Mutations in a minibinder against a Tylenchina gamma-glutamylcyclotransferase family protein

The site on this gamma-glutamylcyclotransferase family protein from Tylenchina mixes nonpolar side chains with charged and polar ones, spread over helices, strands and loops. A binder has to cover the greasy surface without burying polar groups that are left with no partner. All structures and binding outcomes here were computed from models of the complex, and none was measured.

Target sequence: MTYERHLVFLYGTLKTGEPNHHVLNNPDTGVHELIGIGHTIEKFTLVIATQFNIPFLLNEPGKGHQITGEIYSVDEKKLAELDRLEDYPNLYKREKHSIKMINDEVLHAWIYLLPIWSEEIVQTASAPLQIYNSNGPHGRVLEKTKILEIMERENLNLFQLIKGTQEI

Starting binder, 82 residues: GERERRRERREELRRELEALFRRFEELLQEFFAFQRELREFQEGGSSEGEIERVENEVWFTEYRLARVFTFYEMTLRELENF

Here is the predicted structure of the unmutated complex.
């Protein structure tokens, strides 16, 4: 019995050598296989917002760059896990788009895209990127061991509101 | 008119902020649940592989929190500037 496979284009922190790649490697959440490197045929705006070094791919086709990333073949279980990790459909949406591989083959793969964004993201984001590297020249650093501490320092009131609603 | 569009935008931002608050709260509960699981595994002598799996869940949930926090903060600041 063969399982259905899906092609997914990953452009951010889940790529090989990026900080969240280990999430793909968890065998309890399904199967994945790296197919190769390619770029979107369509242009998109890829930016890094805030100090957390988180890439956002805006669903604004025709602007920005053709985005470089990796195509993976995943089973249905891994696709569902990726949907959960990307907060699909609540935050990100996914659409199929054409990817031109380094060997010139054109594949059609799911891409997670941000369909709605605040103007603050545009005002504070990096310049549009062709490729995301967490250690790239965008001048932003993800400090993995201090993320929660930073969030609490920047908005203590949010954490106190949550604490209050849990007690009531 | 322009005043009506501003009012509608403000209400949209408030609704978005409320949704982001709920999402952040949910993720924070997931984060604490994974942290508790990690401590139980470490204290209970679980294998290194089992501990590493839960450590990865803690870390990635923290990453997802940061993503939602980013949108919450930007939405809040936009609303405060109205």
């Amino acid at each position: 019995m063969t399982y259905e496979r899906h092609l997914v284009f990953l452009y951010g922190t889940l790529k090989t050598g990026e900080p969240n790649h280990h999430v793909l490697n968890n065998p309890d959440t399904g199967v994945h296989e790296l197919i190769g490197i390619g770029h979107t045929i369509e242009k998109f705006t890829l930016v890094i917002a805030t100090q957390f070094n988180i890439p956002f791919l805006l669903n604004e086709p025709g602007k920005g760059h053709q985005i470089t990333g990796e195509i993976y073949s995943v089973d249905e279980k891994k696709l569902a896990e990726l949907d959960r990790l990307e907060d699909y459909p609540n935050l990100y949406k996914r659409e199929k788009h054409s990817i031109k591989m380094i060997n010139d083959e054109v594949l059609h793969a799911w891409i997670y895209l941000l369909p709605i964004w605040s103007e603050e993201i545009v005002q504070t984001a990096s310049a549009p990127l062709q490729i995301y590297n967490s250690n790239g020249p965008h001048g932003r650093v993800l400090e993995k061991t201090k993320i929660l501490e930073i969030m609490e320092r920047e908005n203590l009131n949010l954490f106190q509101l949550i604490k209050g609603t849990q007690e009531i | 008119g322009e005043r009506e569009r501003r009012r509608e935008r403000r209400e949209e931002l408030r609704r978005e902020l409320e949704a982001l608050f709920r999402r952040f709260e949910e993720l924070l509960q997931e984060f604490f649940a994974f942290q508790r699981e990690l401590r139980e595994f470490q204290e209970g002598g679980s294998s290194e592989g089992e501990i590493e799996r839960v450590e990865n869940e803690v870390w990635f949930t923290e990453y997802r929190l940061a993503r939602v926090f980013t949108f919450y903060e930007m939405t809040l600041r936009e609303l405060e500037n109205f």

The binder met the target with two helices. Helix 1 lay mainly against the target's Leu158 to Ile162, while helix 2 ran past its Asn20, Ile54 and Leu85 to Tyr92. Every mutation was made in the binder, and each variant was built on and compared with the incumbent, the best design up to that point.

Variant 1. Arg67 to Asn, in helix 2, was predicted to diminish binding. The arginine had formed salt bridges with the target's Glu86 and Asp87, hydrogen-bonded to its Leu85 backbone and lain against Ile54, Leu91 and Tyr92. Asparagine touched only Leu91. In this pose, the short, neutral side chain apparently gained nothing to offset those losses. The starting design remained the incumbent.

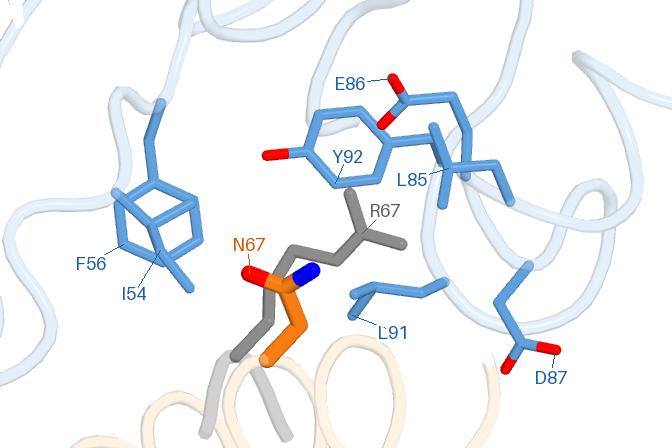
Arg67 to Asn near the target's Glu86, Asp87 and Leu91, with the old side chain gray, the new one orange and target residues blue. Each close-up shows one of several predicted models, with close polar atoms joined by dashes; the text counts only contacts that most of the models share.

Variant 2. Arg64 to Lys, in helix 2, was predicted to boost binding. Both residues hydrogen-bonded to the backbone of the target's Arg84, close to its positive charge, and touched Leu85. Lysine rested against the target's Asp87 where arginine had made a salt bridge, and the binder's Arg23 gained contact with the target's Asn90. These changes do not clearly explain the gain. Lys64 was carried forward.

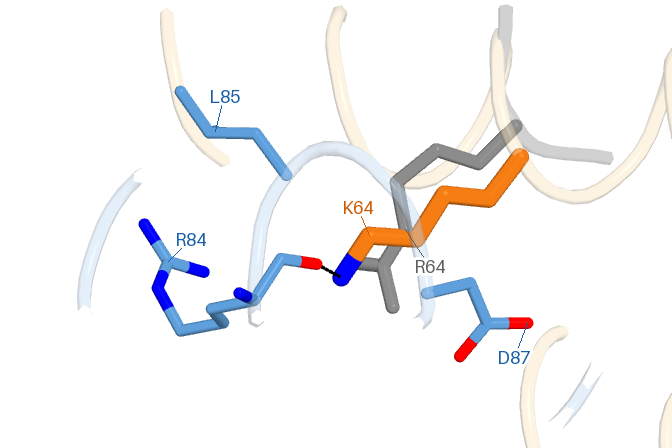
Arg64 to Lys beside the target's Arg84, Leu85 and Asp87.

Variant 3. Phe21 to Leu, Lys64 to Trp and Tyr72 to Val together sharply diminished predicted binding. Leucine in helix 1 lost the target's Leu161, and valine in helix 2 only grazed Leu158. Tryptophan kept the target's Leu85 but gave up the Arg84 backbone bond and Asp87. The pose shifted, and no one mutation could be blamed. The incumbent stood.

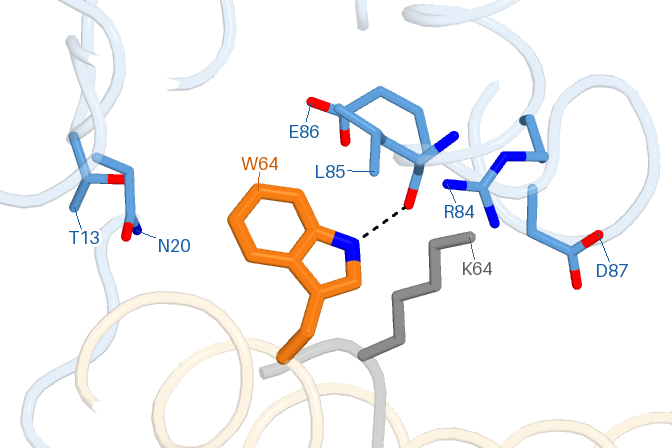
Lys64 to Trp with the target's Arg84, Leu85 and Asp87.

Variant 4. Gly49 to Lys, in helix 2, left predicted binding essentially unchanged. Glycine had no stable contact, and lysine merely brushed the target's Asp28. Opposite charges at an exposed edge often contribute little, which may have applied here. The mutation was not kept.

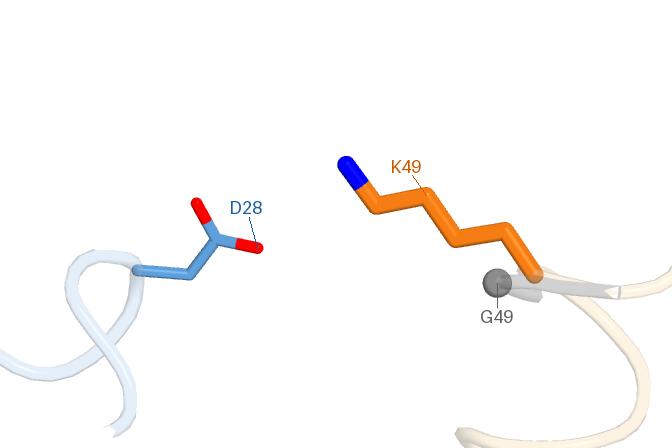
Gly49 to Lys near the target's Asp28.

Variant 5. Combining Phe24 to His, Phe60 to Ser and Asn81 to Leu was predicted to diminish binding. In helix 1, Phe24 had nestled among the target's Met151, Leu158, Phe159 and Ile162, whereas histidine retained only Leu158. In helix 2, serine traded packing on the target's Asn20 and Leu85 for a hydrogen bond to Asn20, and Leu81 found no lasting partner. Lost nonpolar burial was a plausible shared cause. The variant was dropped.

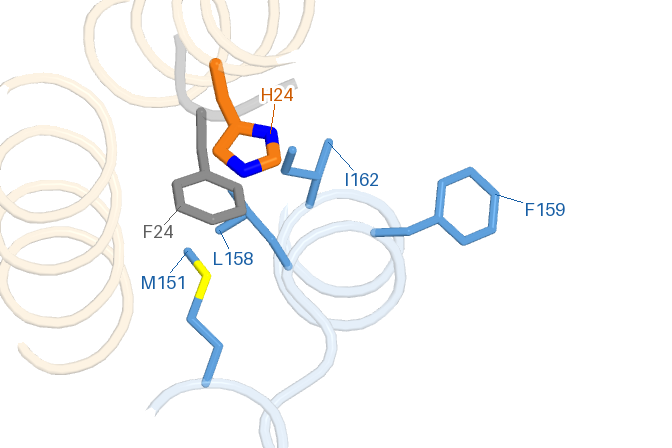
Phe24 to His among the target's Met151, Leu158, Phe159 and Ile162.

Variant 6. Predicted binding diminished with Phe21 to Ala, in helix 1. The ring had covered the target's Leu158, Leu161 and Ile162, and alanine held none of them. The binder's nearby Phe24 also lost the target's Phe159 and Ile162, suggesting that the two rings packed as a unit. Phe21 was retained.

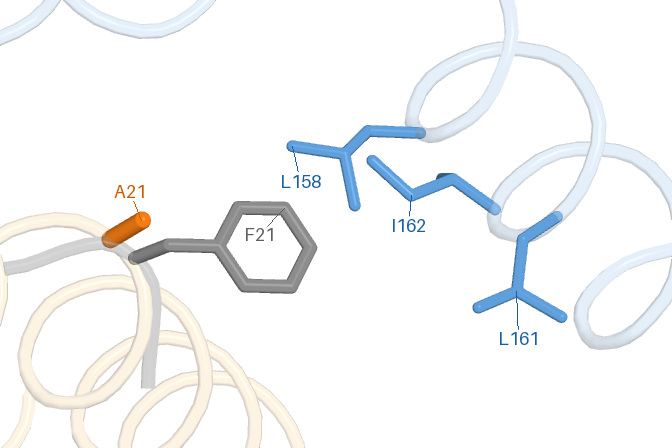
Phe21 to Ala facing the target's Leu158, Leu161 and Ile162.

Variant 7. Leu28 to Met, Lys64 to Glu and Tyr72 to Trp were predicted to diminish binding greatly. Methionine in helix 1 let go of the target's Phe159 and Ile162, while Trp72 added Leu161 to its contact with Leu158. Glutamate lost the bond to the target's Arg84 backbone and may have been repelled by Asp87. The pose moved, the effects could not be separated, and the incumbent stayed.

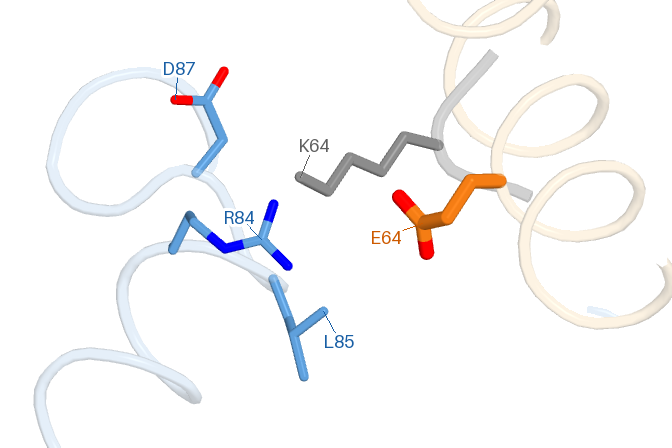
Lys64 to Glu near the target's Arg84, Leu85 and Asp87.

Variant 8. Phe24 to Trp was predicted to diminish binding. Despite its larger ring, tryptophan only skimmed the target's Met151 and lost Leu158, Phe159 and Ile162. The binder's Phe21 and Leu28 shed contacts too. Since the smaller histidine had also packed poorly, this spot seemed to need a matching shape as well as a nonpolar surface. Phe24 stayed.

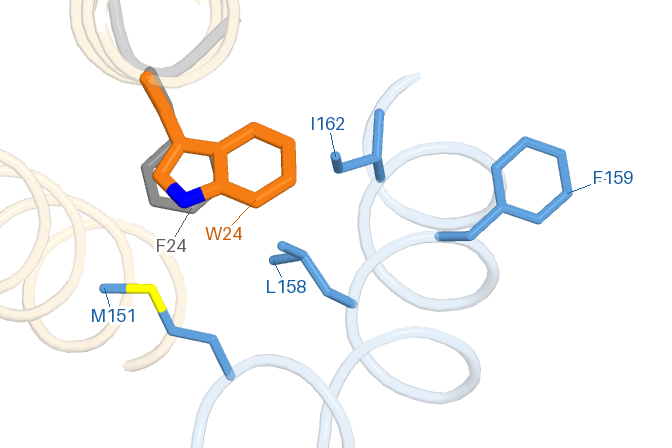
Phe24 to Trp beside the target's Met151, Leu158, Phe159 and Ile162.

Variant 9. Glu78 to Arg, late in helix 2, diminished predicted binding. Glutamate had hydrogen-bonded to the target's Ser118 and the backbone of Glu119, while arginine made only glancing contact with Ser118. Although the target is acidic here, accepting hydrogen bonds probably mattered more than offering an opposite charge. The mutation was discarded.

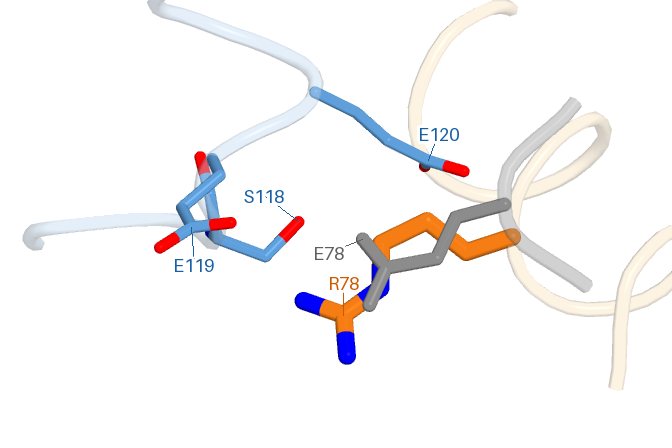
Glu78 to Arg near the target's Ser118, Glu119 and Glu120.

Variant 10. With Arg23 to Lys, Tyr63 to Arg and Ala66 to Leu, predicted binding diminished steeply. No reliable complex emerged, so the new contacts were unknown. Arg23 had paired with the target's Asp87, Tyr63 had hydrogen-bonded to Thr13 and touched Ile54 and Val141, and Ala66 had sat against Phe52. Added charge and bulk mid-helix may have been hard to accommodate. None was kept.

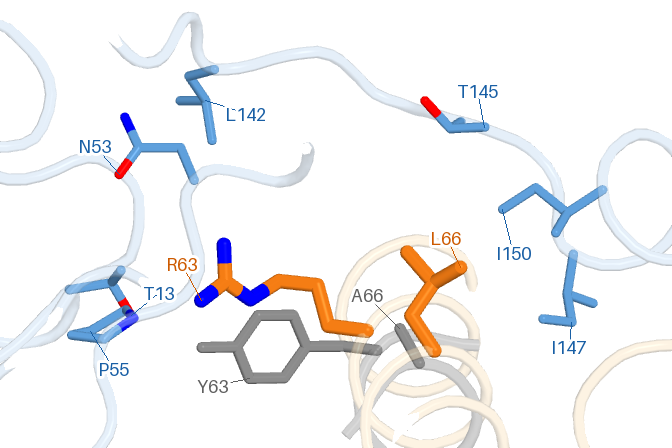
Tyr63 to Arg and Ala66 to Leu with the target's Thr13, Leu142, Ile147 and Ile150.

Variant 11. Glu62 to Asp, Ala66 to Val and Glu78 to Asp, all in helix 2, were predicted to diminish binding severely. In a shifted pose, Asp62 bonded to the target's Ile147 backbone instead of Leu148's, and Val66 left Phe52 for Lys146, Ile147 and Ile150. Asp78 made backbone hydrogen bonds but sat near the like charges of the target's Glu119 and Glu120. The binder's Phe24 also lost most of its packing. The cause was not isolated, and the incumbent held.

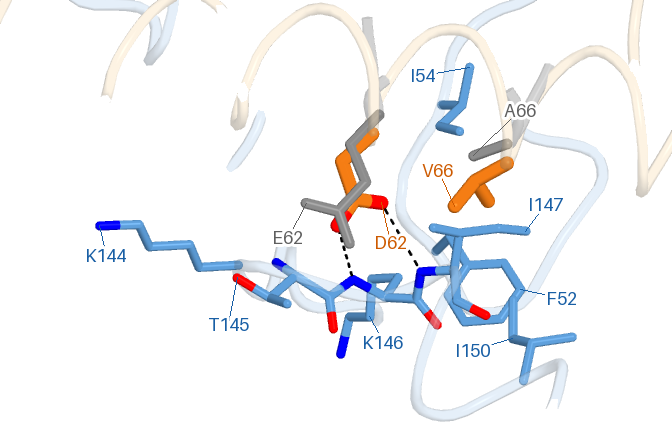
Ala66 to Val and Glu62 to Asp near the target's Phe52, Lys146, Ile147 and Ile150.

Variant 12. Glu78 to Phe was predicted to diminish binding. The ring leaned on the target's Ser118 but could not replace the hydrogen bonds to Ser118 and the Glu119 backbone. As with arginine, losing an acceptor was the likely cost, and Glu78 remained.

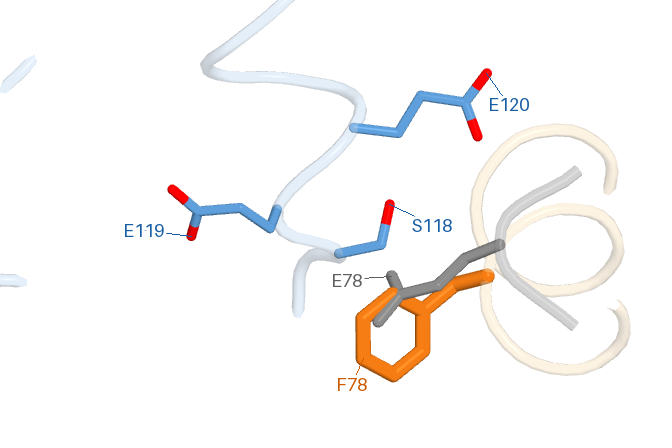
Glu78 to Phe beside the target's Ser118, Glu119 and Glu120.

Variant 13. Changing Arg67 to Met diminished predicted binding. Methionine lay against the target's Ile54, Leu91 and Tyr92, much as the stem of an arginine might, but lacked the Glu86 salt bridge and Leu85 backbone bond. Packing alone seemed insufficient in this pose, so Arg67 stayed.

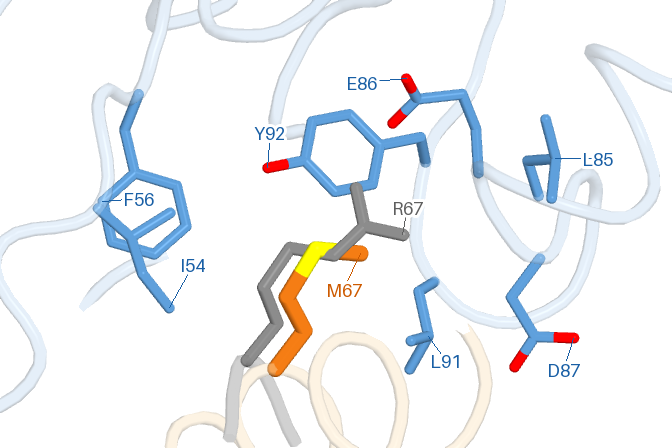
Arg67 to Met among the target's Ile54, Leu85, Glu86, Leu91 and Tyr92.

Variant 14. Phe69 to Val, in helix 2, was predicted to diminish binding. Phenylalanine had reached the target's Met151, Glu154, Asn155 and Leu158, while valine made no persistent contact. The binder's Glu73 also lost its hydrogen bond to the target's Asn155. Valine was probably too short to span the gap, and it was not adopted.

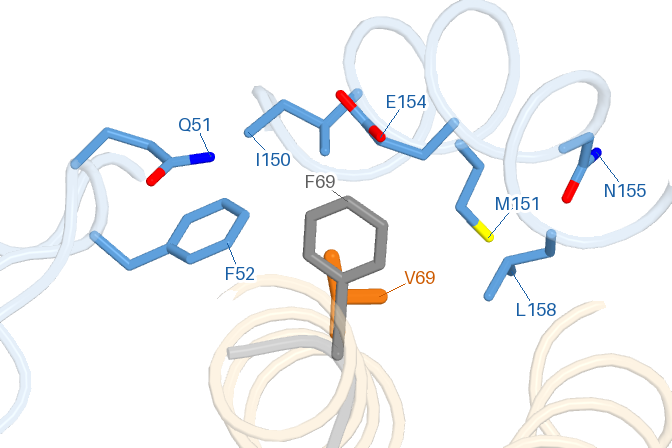
Phe69 to Val opposite the target's Met151, Glu154, Asn155 and Leu158.

Variant 15. Phe24 to Met, Glu62 to Leu and Leu65 to Pro greatly diminished predicted binding. The model gave no trustworthy placement for the binder. Phe24 and Leu65 had both touched the target's Met151, and Glu62 had bonded to its Leu148 backbone. Proline may have disrupted helix 2, though it was not tested alone. The incumbent was unchanged.

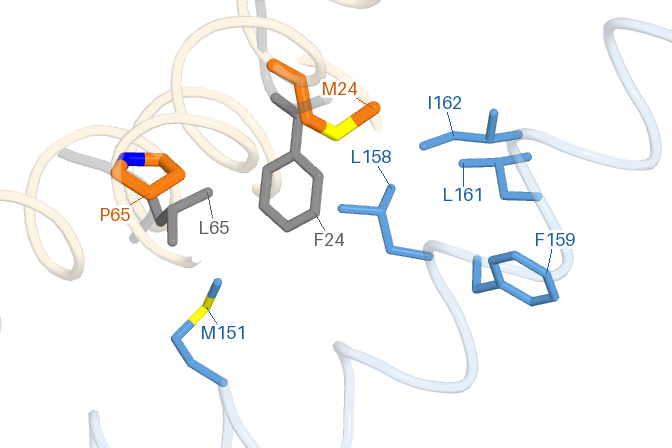
Phe24 to Met and Leu65 to Pro with the target's Met151, Leu158, Phe159 and Ile162.

Variant 16. Tyr63 to Glu, Arg67 to Phe and Thr75 to His were predicted to diminish binding drastically. Again the binder's position was uncertain. The mutations removed the groups that had bonded to the target's Thr13, Leu85 and Glu86, whereas Thr75 had hardly met Ser118. Replacing the ring at 63 with a charge echoed variant 10, but remained only a suspected cause. The variant was set aside.

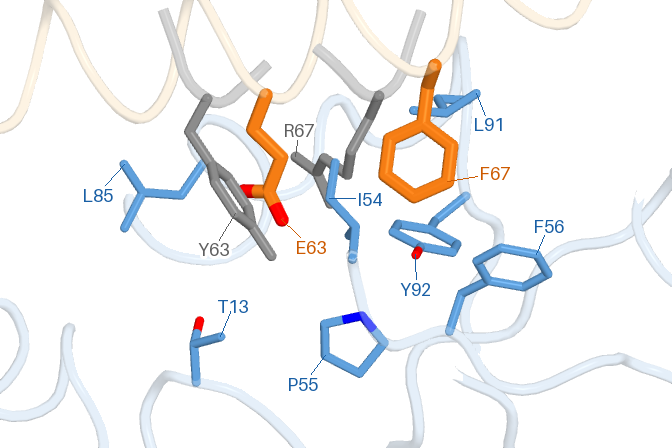
Arg67 to Phe and Tyr63 to Glu near the target's Thr13, Ile54, Phe56 and Leu91.

Variant 17. Asn56 to Glu, Arg67 to Asn and Phe69 to Leu, all in helix 2, were predicted to boost binding. Glu56 kept a hydrogen bond to the target's His22 and added packing there. Asn67 touched only the target's Phe56, and Leu69 met Leu158 and Phe159. The pose shifted, bringing the binder's Glu12 and Glu16 onto the target's Ile116. Asn67 had been unfavorable alone in the starting design, so its effect may have depended on context, or the other mutations outweighed it. All three were carried forward.

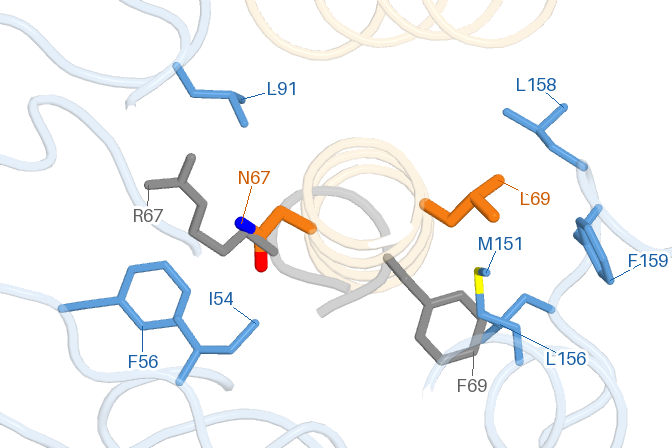
Arg67 to Asn and Phe69 to Leu near the target's Phe56, Leu158 and Phe159.

Variant 18. Gly49 to Lys, Tyr63 to Trp and Thr75 to Ala, all in helix 2, boosted predicted binding. Tyr63 had by then touched only the target's Ile54. In another shifted pose, tryptophan also reached Thr13, Leu85, Leu142 and Lys144 and hydrogen-bonded to Glu86. Lys49 and Ala75 just brushed the target's Asp28 and Ile116, respectively. The broad indole ring, with its hydrogen-bond donor, was the likeliest contributor, but no variant isolated it. This became the incumbent.

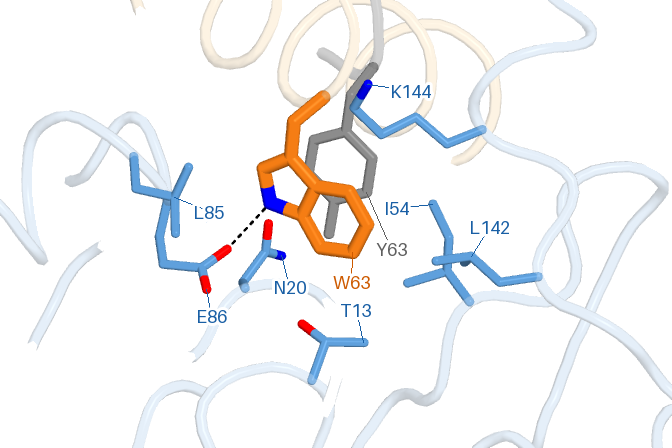
Tyr63 to Trp among the target's Thr13, Ile54, Leu85, Glu86, Leu142 and Lys144.

The best design overall was variant 18, which carried Lys49, Glu56, Trp63, Lys64, Asn67, Leu69 and Ala75. It was predicted to bind far better than the start, with a confidently modeled interface.

Final binder: GERERRRERREELRRELEALFRRFEELLQEFFAFQRELREFQEGGSSEKEIERVEEEVWFTEWKLANVLTFYEMALRELENF

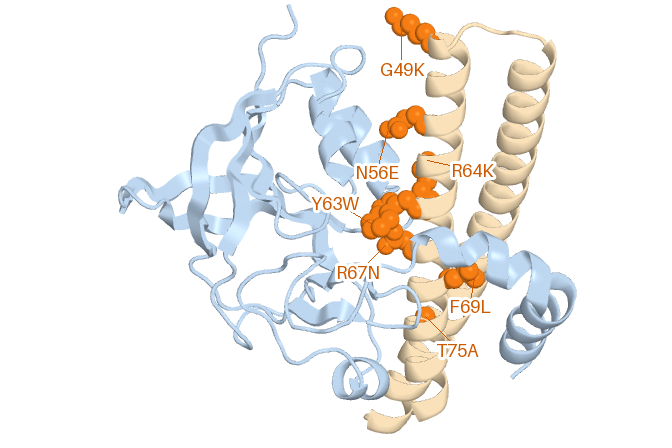
The whole final complex, with the target pale blue, the binder pale orange and side chains that differ from the start as orange spheres.

The predictions favored an interface carried by helix 2, with aromatic residues at its center. In the final model, the binder's Trp63 lay between the target's Ile54, Leu85 and Leu142 while bonding to Glu86. Its Trp59 met the target's Asn20 and His22, Phe60 covered Val23 and Leu85, and Phe71 rested on Leu91, Tyr92 and Leu114. A small Ala66 and a medium-sized Leu69 faced the target's Phe52. From helix 1, the nonpolar Phe21, Leu28 and Phe31 covered the target's Leu148, Met151 and Ile162.

Around that core, the models favored matched polar groups: lysine at binder position 64 by the target's Arg84 backbone, Arg23 with its Asp87, Glu56 with His22, Glu57 with Arg84, and Glu62 with Lys144. Position 67 depended on the pose, with arginine pairing with the target's Glu86 early on and asparagine bonding to Tyr92 at the end.

The predictions disfavored very short side chains at binder positions 21 and 69, and replacing Phe24 or Glu78, although those tests preceded the final pose, in which neither of the latter two was a main contact. A charge at 63, more bulk at 66, tryptophan or glutamate at 64 and proline at 65 appeared only in combinations with much weaker predicted binding, so they warrant caution without being individually ruled out.